The target is a thioredoxin-like fold domain-containing protein from Bacillaceae.

Target sequence: MHLLLFTASTCPKCTIVKNFMQQQRIQPEVVSADKNRVLADRFQVFSVPTTILLTDDKTEIARSTGVNPNELLNMFQQFQGGTI

Starting minibinder: SEEDLSNEELLDVNEAMLAMLEALAARVARADPDSEEGRDLRRRARDFFREQSREFDRNQDRLDESQDDARRENRRTMRRIRRVLFGS

Here is the predicted structure of the unmutated complex.
Amino acid sequence: MHLLLFTASTCPKCTIVKNFMQQQRIQPEVVSADKNRVLADRFQVFSVPTTILLTDDKTEIARSTGVNPNELLNMFQQFQGGTI
Amino acid sequence: SEEDLSNEELLDVNEAMLAMLEALAARVARADPDSEEGRDLRRRARDFFREQSREFDRNQDRLDESQDDARRENRRTMRRIRRVLFGS
Repeated sequence: MHLLLFTASTCPKCTIVKNFMQQQRIQPEVVSADKNRVLADRFQVFSVPTTILLTDDKTEIARSTGVNPNELLNMFQQFQGGTI
Repeated sequence: SEEDLSNEELLDVNEAMLAMLEALAARVARADPDSEEGRDLRRRARDFFREQSREFDRNQDRLDESQDDARRENRRTMRRIRRVLFGS
């Protein structure tokens, strides 16, 4: 699975989510939405932070926009395979 | 700009921090305190609390006096979270 975290250059909430992921030992693929418009458009990312869980084939399983702790924790559990 | 966050922006950031901390505190409270998983979760939640507390306090100090009620409420919530994570 792949976990994408879309950010922007000035985004305090993005920092909160990134730090939360580090504390939960989650290593996302960080994507700058303002520098990578193609990828942001492909996944229809309209605001940051946005967290997207993908299969290995890049099919979207889940997403969370903003700071929603329960959505993020559920996605982390899925990302880790649910056995941890 | 980046160095001049408004009162609304400062509160929004701190409220997001509180939401994340509340969710972690709830998980710690539900975890078995005698298990390795529960002890590790509590330790990591305490580390995150300590890290976020510094930024939280800095943002609270930057708020105008017009925000005294919000500042006080956010500090109450932070103290409640601290009690859950560190106990009494």

All structures and effects on binding described here are a model's predictions, not measurements.

The starting design is the first template, the best design so far against which a mutant is judged. R44H/F48S changes two residues in the binder's second helix. R44 hydrogen-bonds to the backbone of target Q23 and lies against Q23 and R25, while F48 covers target N19, F20 and Q23. The pair is predicted to diminish binding sharply. The model cannot place this mutant reliably, so its contacts are unknown. Shortening both side chains probably leaves too little to grip this patch.

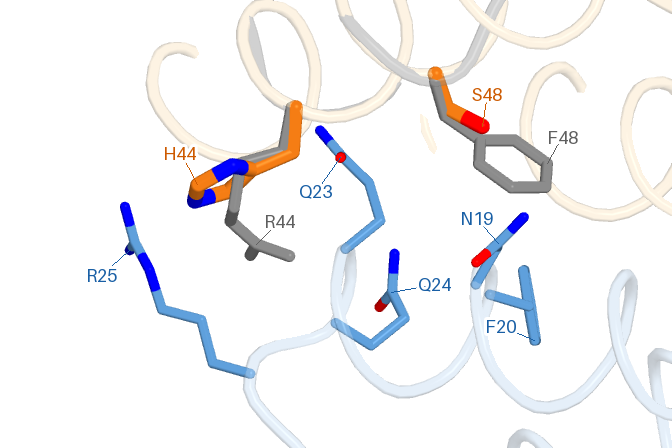
R44H/F48S laid onto the template's pose near target N19, F20, Q23, Q24 and R25, with old side chains gray, new ones orange and target residues blue. Here and below, any dashes link polar atoms that lie close in one sampled model; the description keeps to bonds found in a majority of the models.

M17F/M20D alters the binder's first helix, where M17 touches target I16 and M20 rests on target F20, V67 and P69. Predicted binding falls steeply, again without a trustworthy pose. An aspartate would be costly to bury among these nonpolar residues, although the phenylalanine may contribute too.

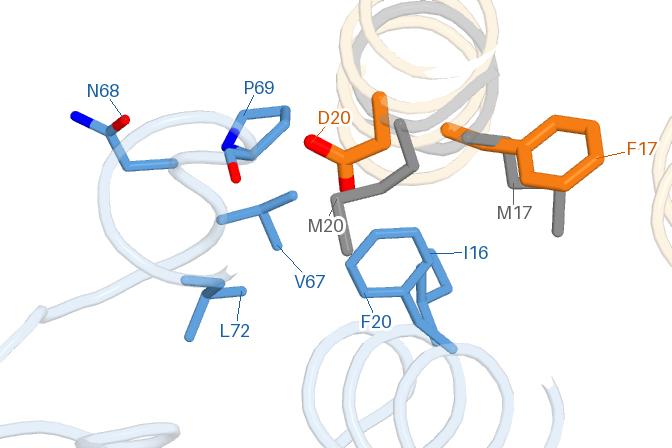
M17F/M20D laid onto the template's pose beside target I16, F20, V67, N68, P69 and L72.

M17I, on its own, replaces the methionine touching target I16 with a branched side chain. This is predicted to diminish binding. The isoleucine still meets I16, so the contacts do not explain the loss.

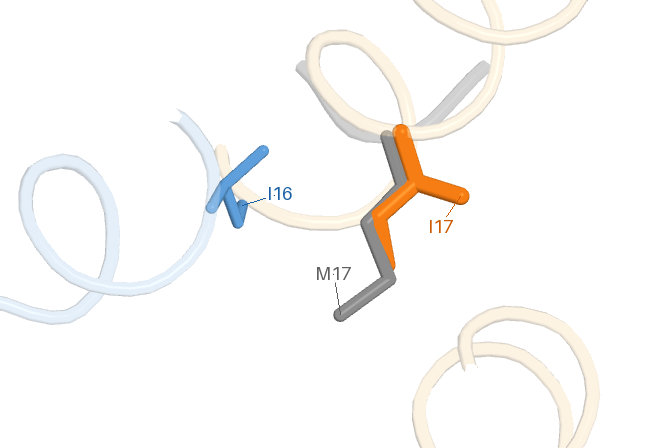
M17I next to target I16.

In D47E/F48W, the binder gives up an aspartate that grazes target Q23 and the phenylalanine over target N19, F20 and Q23. The model expects diminished binding. Yet E47 now reaches Q23 and hydrogen-bonds to it, and W48 keeps the partners of F48. The larger ring may fit less well, or the glutamate may carry a cost of its own. An added hydrogen bond does not guarantee a better design.

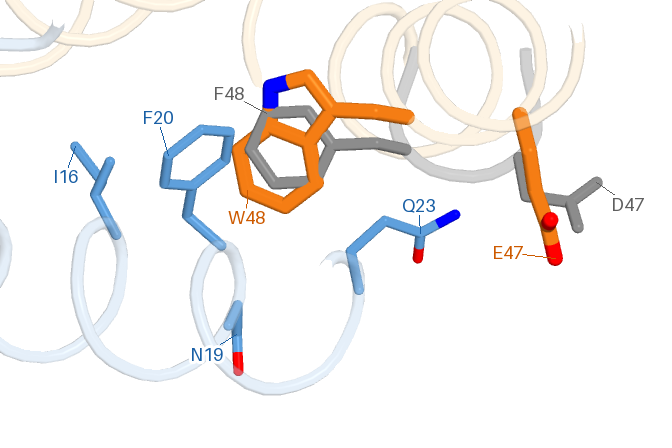
D47E/F48W with target I16, N19, F20 and Q23.

A19E puts an acid in place of the first-helix alanine that sits against target P69. Binding is predicted to diminish. E19 only skims target V67 and P69, although binder M20 gains contact with target I16. A carboxylate seems a poor neighbor for this nonpolar patch.

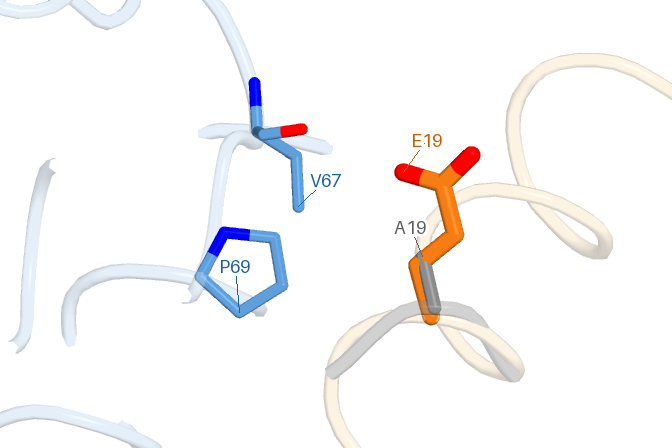
A19E beside target V67 and P69.

R43Q/F48D removes a binder arginine that lies near the like charge of target R25, along with the ring covering target N19, F20 and Q23. A large drop in binding is predicted. Q43 has no lasting partner, D48 retains only Q23, and binder M20 loses target V67. Any relief of repulsion is probably outweighed by the loss of aromatic packing, though the two mutations are not tested apart.

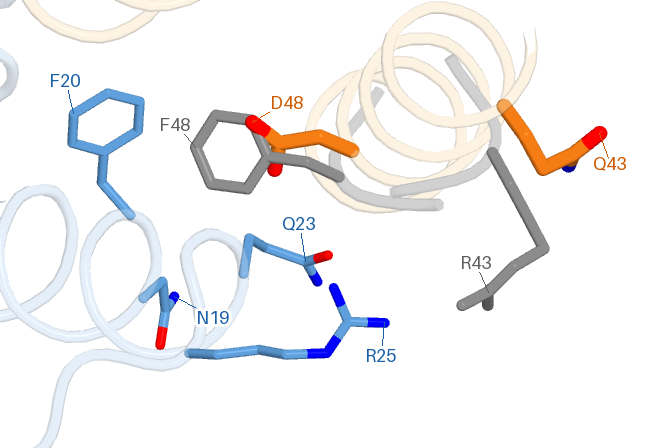
R43Q/F48D near target N19, F20, Q23 and R25.

E51Q neutralizes a second-helix glutamate that just brushes target N19 and Q23. The mutation is predicted to boost binding, and the mutant becomes the template. Q51 settles against N19, and binder L24 gains contact with target Q23. An amide pays less than a carboxylate for shedding water, which may let it sit closer to this uncharged polar surface.

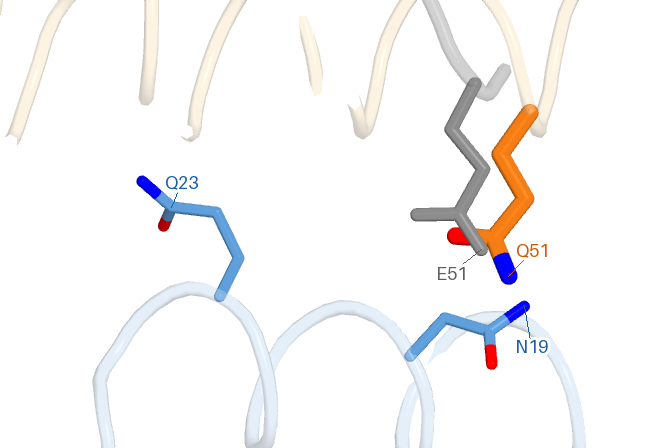
E51Q with target N19 and Q23.

D12W replaces the first-helix aspartate that lies against target K13 and forms a salt bridge with it. The prediction is greatly diminished binding. W12 still touches K13 but cannot pair with its charge, and contacts shift along the helix. Binder V13 moves from target P12 to I16, binder M17 loses I16, binder L24 trades target Q23 for L73, and binder R27 gains a hydrogen bond to target N74. The salt bridge may help hold the helix in register, or the bulky ring may push it aside.

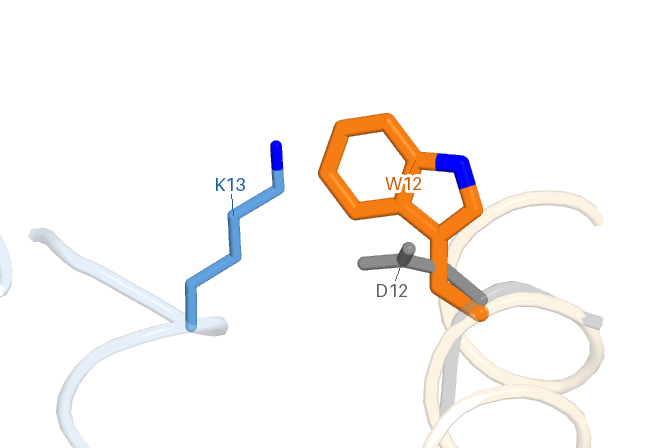
D12W at target K13, with the template binder laid onto the new pose.

F49Y adds a hydroxyl to a second-helix residue that has no persistent contact with the target. Predicted binding is essentially unchanged, and the template stays. The tyrosine finds no partner on the target either, which fits a position outside the interface.

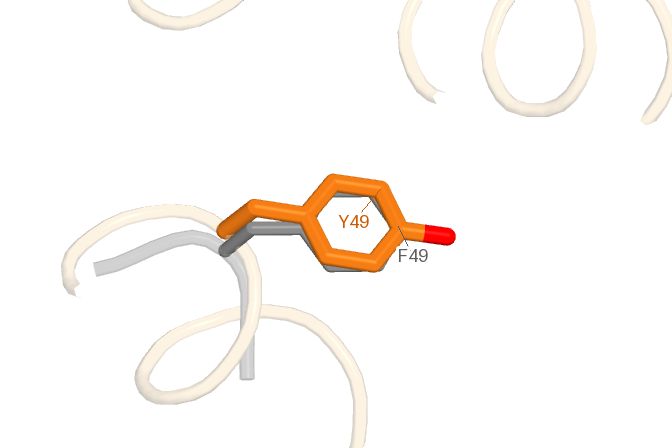
F49Y, with no target residue near enough to be drawn.

A45H/Q52D changes two marginal residues of the second helix: A45 grazes target Q23, and Q52 grazes target I16 and N19. Together they are predicted to diminish binding. H45 only brushes target Q23 and Q24, D52 makes no stable contact, and binder Q51 loses its hold on N19. An acid near N19 may be unwelcome, as at binder position 51, but the histidine could share the blame.

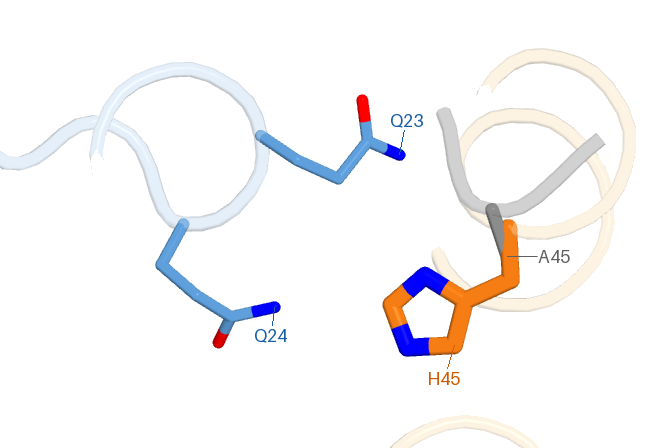
A45H beside target Q23 and Q24.

R44D reverses the charge of the binder arginine that lies along target Q23 and R25, close to the positive charge of the latter. Diminished binding is predicted. D44 does form a salt bridge with R25 and a backbone hydrogen bond to Q23, but the arginine's packing is gone. Binder D40 also loses its own bridge to R25, and binder L24 loses Q23. The mutant apparently just swaps one salt bridge for another while giving up a long, well-placed side chain.

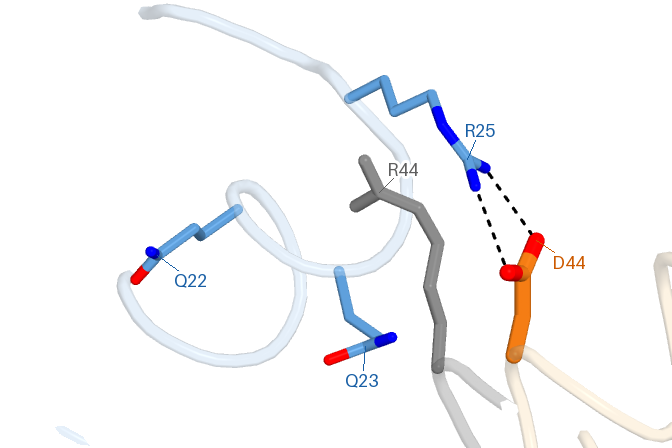
R44D with target Q22, Q23 and R25.

A19K/Q52H replaces the binder alanine against target P69 and the glutamine at the fringe of target I16 and N19. The combination is predicted to boost binding substantially and becomes the template. K19 keeps the contact with P69, while H52 lies against I16 and N19 and hydrogen-bonds to N19. Binder M20 also reaches target I16 and V17. Lysine offers a longer nonpolar stem than glutamate, and histidine combines a flat surface with hydrogen bonding. Either or both could account for the gain.

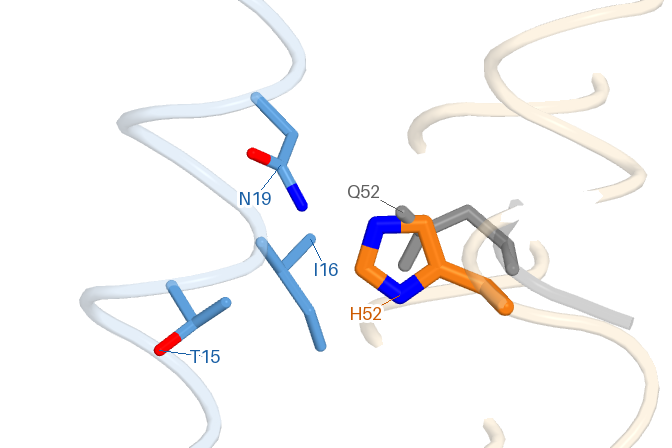
Q52H with target T15, I16 and N19.

V84A trims a residue in the binder's third helix that does not regularly touch the target. The model predicts no appreciable change in binding, so the template is kept. The alanine likewise stays clear of the interface.

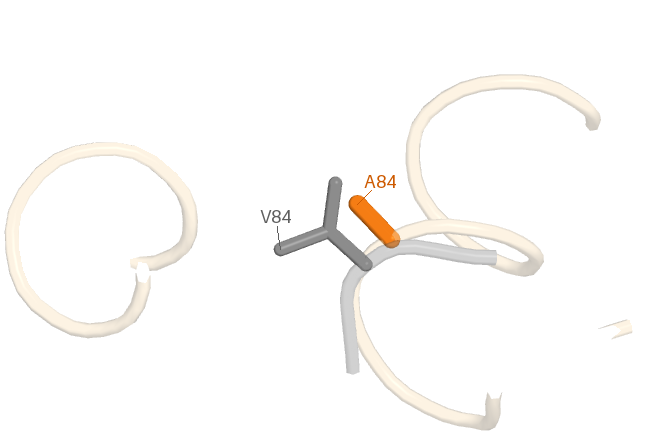
V84A, with no target residue within drawing range.

A16I/M20A redistributes bulk along the first helix. Binder A16 touches target K13 and V67, and binder M20 now spans target I16, V17, F20, V67 and P69. Binding is predicted to diminish severely. The new isoleucine adds contact with target I16, but A20 reaches only target F20, and binder D12 no longer lies snugly against K13. Bulk added a turn away apparently cannot replace the methionine's reach, and it may itself crowd the interface.

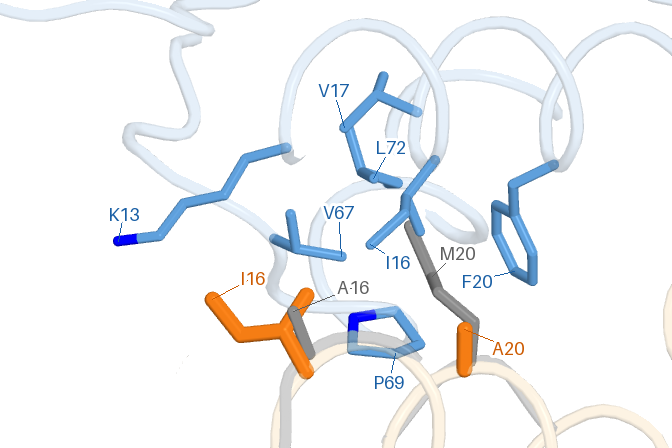
A16I/M20A among target K13, I16, V17, F20, V67, P69 and L72.

K19P/R44V exchanges the binder lysine on target P69 and the arginine that lies along target Q23 and R25, hydrogen-bonded to the Q23 backbone. A steep loss of binding is predicted. P19 still touches P69, but V44 keeps only nonbonded contact with Q23. Binder M20 loses target I16 and V17, and binder D12 loosens against target K13. Proline may distort the first helix, while valine is too short to stand in for arginine. Their separate costs are unknown.

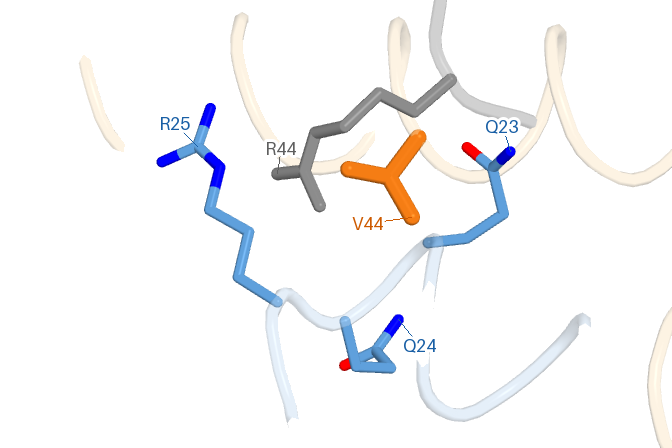
R44V near target Q23, Q24 and R25.

M17I/R27Q changes the binder methionine on target I16 and the first-helix arginine that hydrogen-bonds to target Q24 and touches L73. This mutant is predicted to boost binding and is adopted as the template. I17 keeps its contact with target I16, and Q27 keeps the hydrogen bond to Q24 while letting go of L73. The contacts offer no clear reason for the gain. Because M17I alone was unfavorable in the starting design, R27Q is a tempting explanation, but it is never tested alone and the template has changed in between.

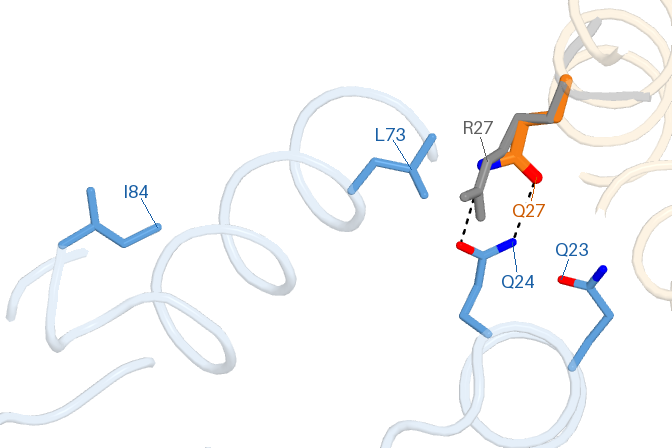
R27Q with target Q23, Q24, L73 and I84.

This last template is the best design overall. It carries M17I, A19K, R27Q, E51Q and Q52H, has a confidently modelled interface, and is predicted to bind far better than the starting design.

Final sequence: SEEDLSNEELLDVNEAILKMLEALAAQVARADPDSEEGRDLRRRARDFFRQHSREFDRNQDRLDESQDDARRENRRTMRRIRRVLFGS

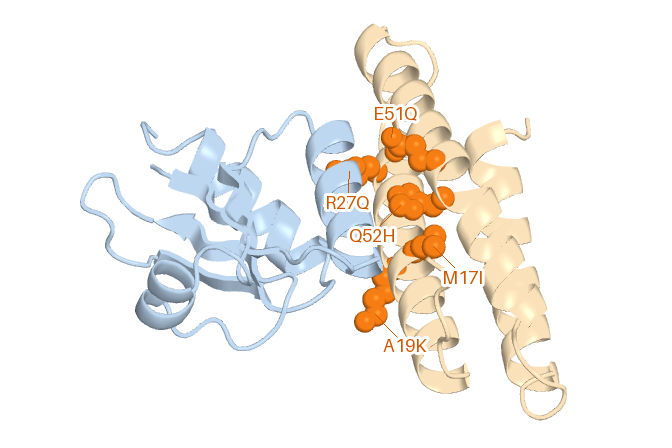
The final complex, with the target pale blue, the binder pale orange and the side chains that differ from the start as orange spheres.

The predictions favor a binder that covers the target's nonpolar patch with one helix and its neighboring polar residues with another. On the first helix, position 20 is best served by a long hydrophobic side chain such as methionine, spanning target I16, V17, F20, V67 and P69. Around it sit the binder's small A16 and A23 and its larger hydrophobic residues at 13, 17 and 24. An acid at binder position 12 pairs with target K13, lysine at 19 is accommodated beside target P69, and glutamine at 27 hydrogen-bonds to target Q24.

On the second helix, the favored arrangement has phenylalanine at 48 over target N19 and F20, an acid at 40 facing target R25, and arginine at 44 along target Q23, despite the like charge nearby. Glutamine at 51 and histidine at 52 suit the surface around target N19, while binder positions 49 and 84 tolerate the conservative changes tried.

The predictions disfavor acids at binder positions 19, 44 and 51, and tryptophan in place of the salt-bridging D12. With less certainty, since these mutations come in pairs, they also argue against small or acidic residues at 20 and 48, tryptophan at 48, aspartate at 52 and proline at 19.